How can a small helical protein hold on to a surface that mixes oily side chains with charges of both signs? That is the problem posed by this site on the bacterial transcriptional regulator MraZ, where helices, strands and loops meet.

Target sequence: MGNKSNPFPNSFIGEFRYTVDNRGRTNFPAPFRHALSEAAKDRLVIARGLDDCLLVFPRDVWEKHEIEFNYTPYSQKNLRLIQRHLYYGARETGFDGQGRITIPERLQQYAKIGAEALIVGAGDRVEIWNPDVYEKYIGESTESVETILEEYLTRLPGRPAHLPDSLTGNGRERTTD

Starting binder, with three helices: DDDEERKEVVRLVRQMLRELAEEVREDFGDELAEIADLLEEIADRSKNGEAMFLLYMKFAREYERKKAEKEAAS

Predicted complex (target, then binder):
Amino acid sequence: MGNKSNPFPNSFIGEFRYTVDNRGRTNFPAPFRHALSEAAKDRLVIARGLDDCLLVFPRDVWEKHEIEFNYTPYSQKNLRLIQRHLYYGARETGFDGQGRITIPERLQQYAKIGAEALIVGAGDRVEIWNPDVYEKYIGESTESVETILEEYLTRLPGRPAHLPDSLTGNGRERTTD
Amino acid sequence: DDDEERKEVVRLVRQMLRELAEEVREDFGDELAEIADLLEEIADRSKNGEAMFLLYMKFAREYERKKAEKEAAS
Repeated sequence: MGNKSNPFPNSFIGEFRYTVDNRGRTNFPAPFRHALSEAAKDRLVIARGLDDCLLVFPRDVWEKHEIEFNYTPYSQKNLRLIQRHLYYGARETGFDGQGRITIPERLQQYAKIGAEALIVGAGDRVEIWNPDVYEKYIGESTESVETILEEYLTRLPGRPAHLPDSLTGNGRERTTD
Repeated sequence: DDDEERKEVVRLVRQMLRELAEEVREDFGDELAEIADLLEEIADRSKNGEAMFLLYMKFAREYERKKAEKEAAS
């Protein structure tokens, strides 16, 4: 069993570039397949991203999002609309005999996938990008606000990643000797 | 159109961040003013829709926790 000894199932790291054939089939990185939890049972859900990309969830991770959506308070209607965006056109898929996945044509059009796809690990999900679109996206993500946002997303739960307290009293260099 | 639909969804994420900032200011005032300012700055400037959405989810959960603690202490 490929994931029996993996202490961090559904954790995806890395970038891989593959061709996409005329039926929408593309390779899926072997390290990502090996990282799937046993609960995913080699099943994936491909959905529309919130950027110009596709999101690929292990089936068990997708189920957690379905549960979370079902318990989202009614007062958060915009959150429900965003979650419905993810469900529209979402498609369950698995691996063929060659370890390939199929990207549905409507999702290829959504993410502007042509003859090549970049497959990127993004925590508990995978992203599929047009490589040129991804290059532009990464350039934008290095701006200062994007750096702060990324730092917040990587910090421990329950602790805001705003300016550290150690900087509040250190707004000017002191003259010392 | 897929591009327009995506842009509308991202606009909703920005709106959610701004609304959360407003609620944080209303409920916690100066105590969390820096957090509210951060949420607004990200909503105004970020180009990263997925990251904004994940940030919203994280801060909304923490906001609800702090709000419940405040109500339990009263």

All structures and outcomes here are computed predictions, untested by experiment. Mutations are always in the binder, and each trial is compared with the baseline, the best design so far.

## Trial 1

Q: Would Val13Asn likely compromise the binder's hold on the target?

A: Yes, the predicted hold weakens. In helix 1, binder Val13 rests against target Ile82, whereas asparagine only grazes Ile82 and Leu50. A polar amide probably suits these oily neighbours poorly.

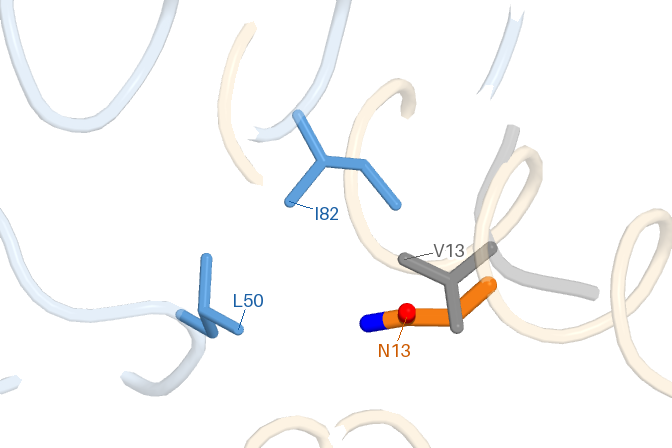
Val13Asn near target Leu50 and Ile82, with the old side chain gray, the new one orange and target residues blue. In every panel, a dashed line is a polar contact in that particular model; some don't hold up in repeat predictions, and the text doesn't count them.

## Trial 2

Q: How does Glu64Ala fare compared with the baseline?

A: It is predicted to fare about equally. The helix 3 glutamate has no steady partner, while alanine meets target Tyr74. The binder shifts, gaining some contacts and losing others, which may cancel out. The mutation is not kept.

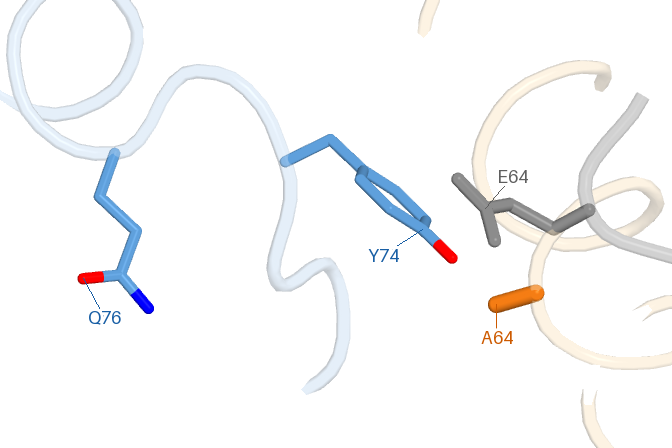
Glu64Ala with target Tyr74 and Gln76.

## Trial 3

Q: Should I prioritize Phe53Tyr/Lys58Arg when choosing which binders to make?

A: There is no particular reason to; predicted binding is about unchanged. In helix 3, tyrosine keeps phenylalanine's contacts with target Leu50, Leu79 and Ile82 and adds Leu86. Arginine, like lysine, only brushes target Leu153. Both swaps largely preserve the chemistry, and neither is kept.

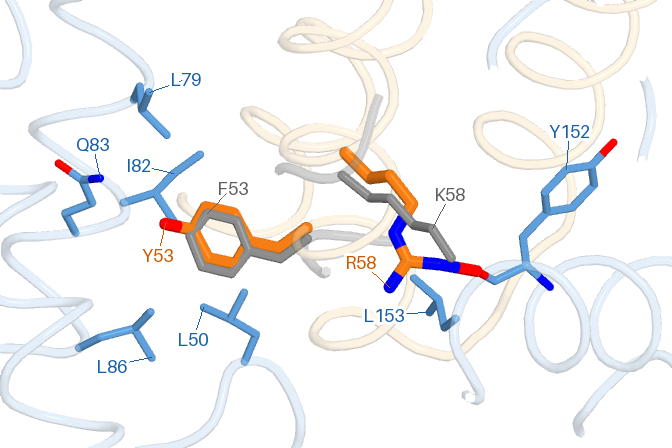
Phe53Tyr/Lys58Arg with target Leu50, Leu79, Ile82, Leu86 and Leu153.

## Trial 4

Q: Does Val10Pro weaken or strengthen binding?

A: It weakens predicted binding. Both residues merely skim target Leu50, but the binder shifts and its Asp3 loses a salt bridge to target Lys112. Proline cannot donate a backbone hydrogen bond, so it probably distorts helix 1.

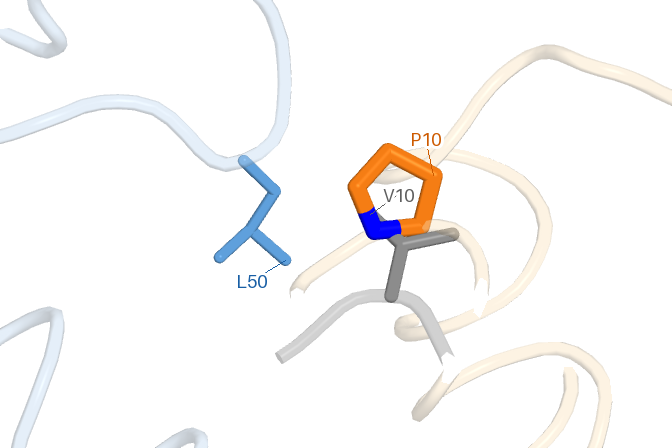
Val10Pro beside target Leu50.

## Trial 5

Q: Would Gln15Ser/Met57Phe likely loosen the binder's hold?

A: Yes, a looser hold is predicted. Serine in helix 1 loses a faint contact with target Asn78. In helix 3, methionine lies against target Leu79, but phenylalanine meets Glu68 and Phe69 instead, and the binder moves. The rigid ring may force that movement, though neither mutation is tested alone.

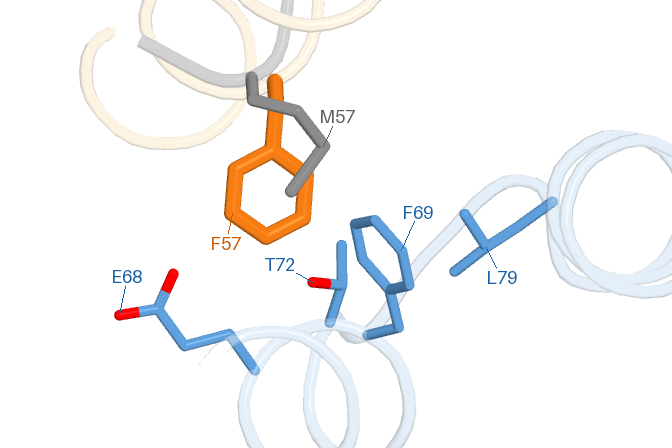
Met57Phe with target Glu68, Phe69, Thr72 and Leu79.

## Trial 6

Q: How does Met16Glu/Glu62Arg compare with the baseline?

A: It fares worse in the prediction. Binder Met16, in helix 1, covers target Asn78, Leu79 and Ile82. Glutamate hydrogen-bonds to Asn78 but gives up both hydrophobic partners. That loss may outweigh the new hydrogen bonds from the helix 3 arginine to the backbone of target Leu156 and Pro157.

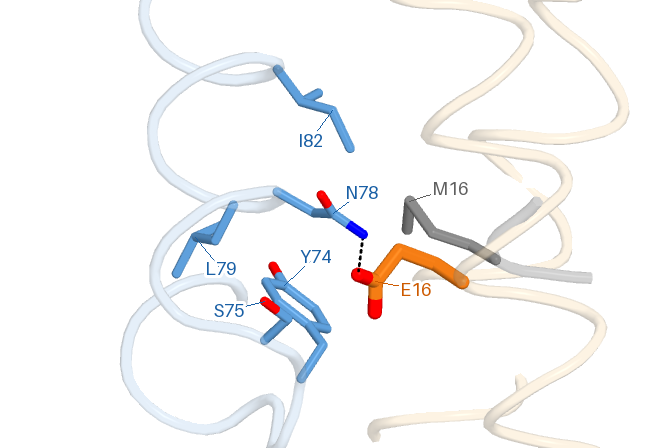
Met16Glu with target Asn78, Leu79 and Ile82.

## Trial 7

Q: Does Arg45Lys deserve priority?

A: Not particularly; computed binding stays about level. Either positive side chain reaches from helix 2 to target Val145, so they appear interchangeable here. Arginine stays.

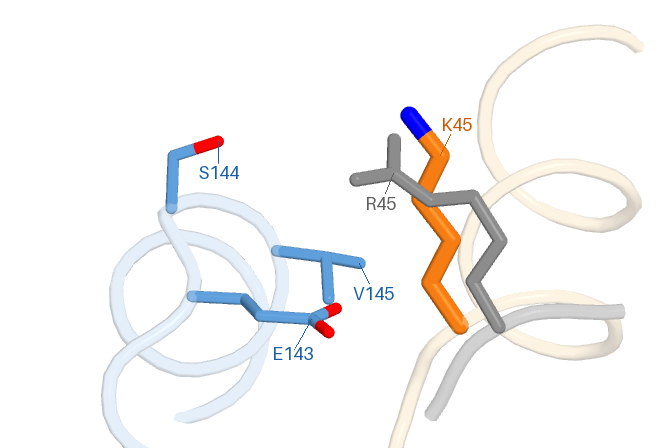
Arg45Lys with target Glu143, Ser144 and Val145.

## Trial 8

Q: Does Met16Val/Glu50Lys weaken or strengthen binding?

A: It greatly weakens predicted binding. The variant cannot be placed reliably on the target, so its contacts are unknown. In the baseline, Glu50 on binder helix 3 forms a salt bridge with target Arg125. Lysine would likely repel that arginine, and valine lacks methionine's reach; either change or both could be responsible.

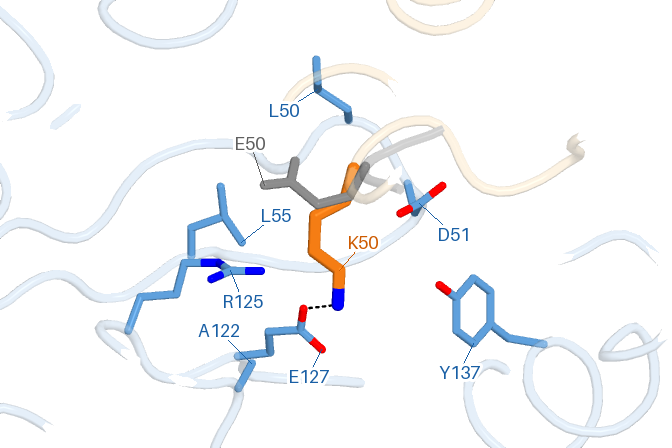
Glu50Lys with target Asp51, Leu55 and Arg125.

## Trial 9

Q: Would Leu55Ser/Lys58Arg likely compromise the hold?

A: Unlikely; the modelled hold stays about the same. In helix 3, serine gives up leucine's packing against target Leu149 and Leu153, while arginine hydrogen-bonds to target Ser166 as the binder shifts. New contacts may offset the loss. The starting design remains the baseline.

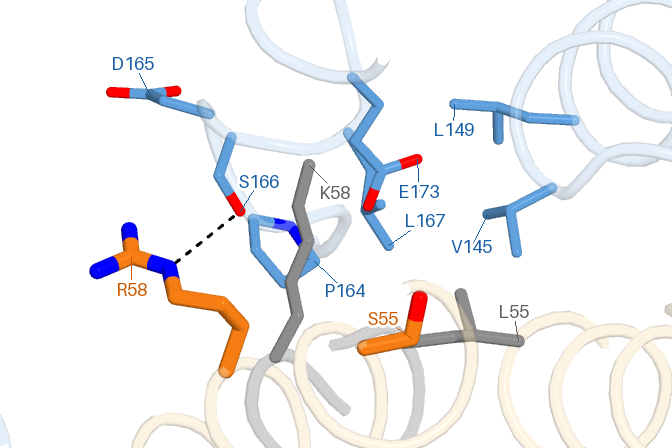
Leu55Ser/Lys58Arg with target Val145, Leu149, Ser166 and Leu167.

## Trial 10

Q: How does Asn48Gly/Phe53Leu fare against the baseline?

A: It is predicted to fare better and becomes the baseline. In the loop before helix 3, glycine surrenders asparagine's hydrogen bond and packing with target Tyr137. Leucine retains target Leu50 and Ile82 but releases Leu79. The binder resettles, bringing its Val9 and Val10 against target Leu50. A more flexible loop and a smaller hydrophobic side chain may allow a better fit, but their contributions cannot be separated.

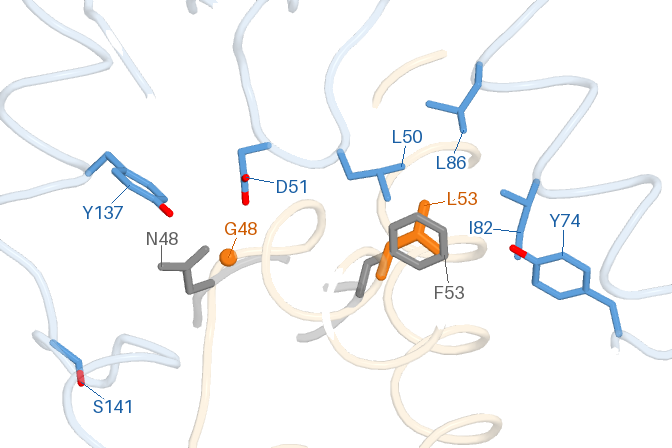
Asn48Gly/Phe53Leu with target Leu50, Asp51, Ile82 and Tyr137.

## Trial 11

Q: Should I prioritize Gly49Ala?

A: Yes; predicted binding rises, and the mutation is carried forward. At the start of helix 3, alanine preserves the backbone hydrogen bond to target Asp51 and adds contact with Leu50. Its methyl group probably fills a small gap and may also steady the helix.

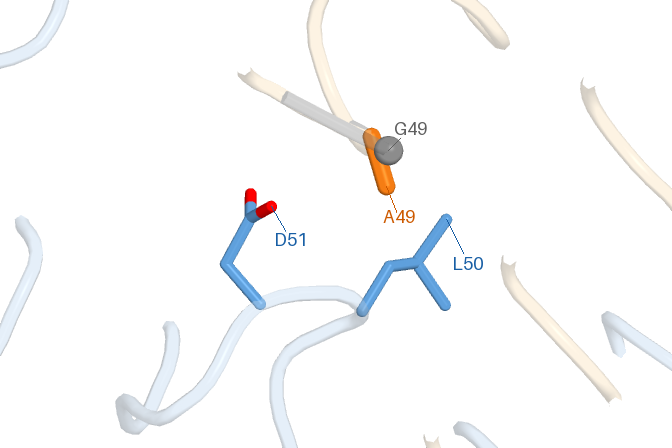
Gly49Ala with target Leu50 and Asp51.

## Trial 12

Q: Does Leu54Glu weaken or strengthen binding?

A: It weakens modelled binding. The helix 3 leucine leans on target Arg125, whereas glutamate hardly touches it and forms no salt bridge despite the opposite charge. Binder Lys47 also loses hydrogen bonds to the backbone of target Tyr137 and Ile138. From position 54, the arginine seems more useful as a packing surface than as a charge.

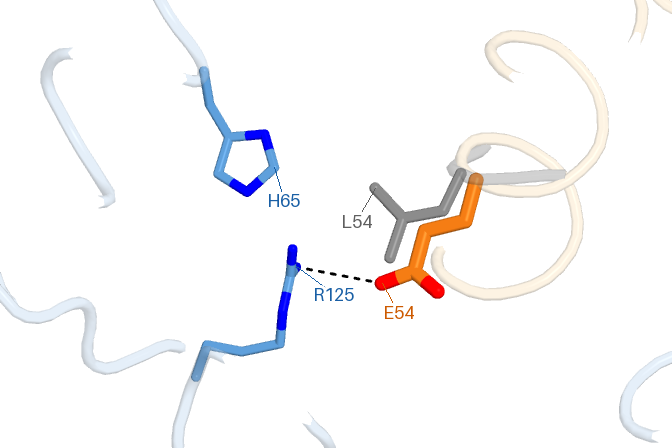
Leu54Glu with target His65 and Arg125.

## Trial 13

Q: Would Ala60Met/Glu64Trp likely compromise the hold?

A: Yes, the hold is expected to suffer. Methionine trades alanine's light touches on target Thr72, Pro73 and Tyr74 for one on Gln76. Tryptophan loses glutamate's contact with target Pro73 and finds no steady replacement. Together they may be too bulky for helix 3 to settle against this target loop.

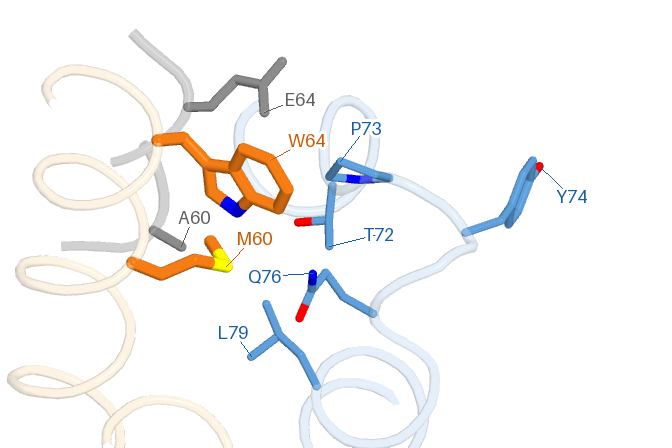
Ala60Met/Glu64Trp with target Thr72, Pro73, Tyr74 and Gln76.

## Trial 14

Q: Briefly, how does Glu23Lys/Glu64Ala compare with the baseline?

A: It fares better in the prediction, and both mutations are kept. Lysine in helix 1 lies against target Tyr74, which glutamate only grazes. Alanine keeps target Pro73 and adds Tyr74, while binder Tyr56 gains contact with target Thr72. Glu64Ala alone is neutral in trial 2, so the gain may come from lysine, the pairing or the altered baseline.

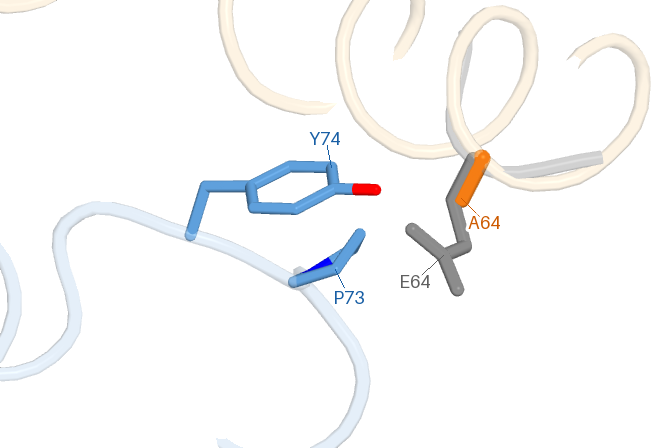
Glu64Ala with target Pro73 and Tyr74.

## Trial 15

Q: Should I prioritize Leu53Glu/Glu62Asn?

A: No; predicted binding falls sharply. Glutamate keeps target Leu50 and hydrogen-bonds to Tyr74, but loses leucine's contacts with Phe69 and Ile82. Further along helix 3, asparagine loses the contact with target Pro164. A charge in a hydrophobic patch that accepts phenylalanine, tyrosine and leucine is a plausible cause, though Glu62Asn may contribute.

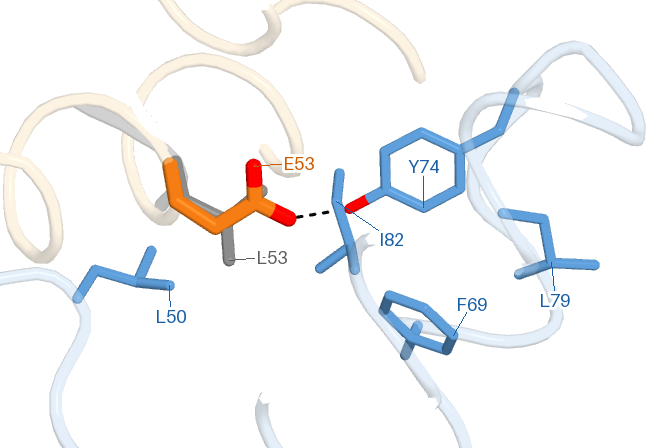
Leu53Glu with target Leu50, Phe69, Tyr74 and Ile82.

## Trial 16

Q: Does Ala49Leu/Phe59Arg weaken or strengthen binding?

A: It greatly weakens computed binding. Leucine presses on target Leu50 and Asp51, but the backbone hydrogen bond that both glycine and alanine make to Asp51 disappears, suggesting crowding. Arginine, also in helix 3, loses phenylalanine's packing against target Pro164 and Leu167. Either loss could matter.

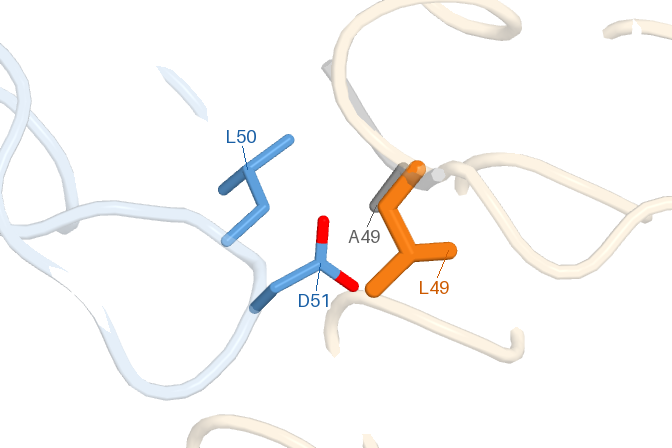
Ala49Leu with target Leu50 and Asp51.

## What the target wants

The best design carries Glu23Lys/Asn48Gly/Gly49Ala/Phe53Leu/Glu64Ala, from trials 10, 11 and 14, and is predicted to bind far better than the start.

Its sequence: DDDEERKEVVRLVRQMLRELAEKVREDFGDELAEIADLLEEIADRSKGAEAMLLLYMKFAREYARKKAEKEAAS

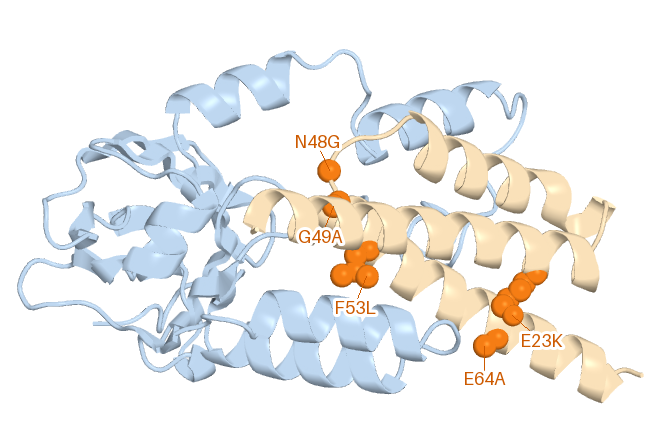
The final complex, with the target pale blue, the binder pale orange and side chains that differ from the start as orange spheres.

The predictions favor a hydrophobic centre, with binder Val9, Val13, Met16 and Leu53 gathered around target Ile82, and Leu53 also reaching target Leu50 and Phe69. Beside it they favor a compact entry into helix 3: Gly48, tested only alongside Leu53, followed by Ala49, which touches target Leu50 while keeping its backbone hydrogen bond to Asp51. Target Arg125 takes both an acidic partner, binder Glu50, and a nonpolar one, binder Leu54.

Further out, the favored design sets small alanines at binder positions 60 and 64 against target Pro73, and binder Lys23 against target Tyr74. Binder Leu38 and Ile42 cover target Leu149, and binder Phe59 meets target Pro164 and Leu167. Binder Glu5 and Arg6 form salt bridges with target Arg48 and Asp52, respectively, although no trial mutates that pair.

The predictions argue against a polar residue at binder position 13, proline at 10 and an acid at 54. Less certainly, because the evidence comes from paired mutations, they discourage acids at 16 and 53, positive charges at 50 and 59, and added bulk at 49, 57, 60 and 64.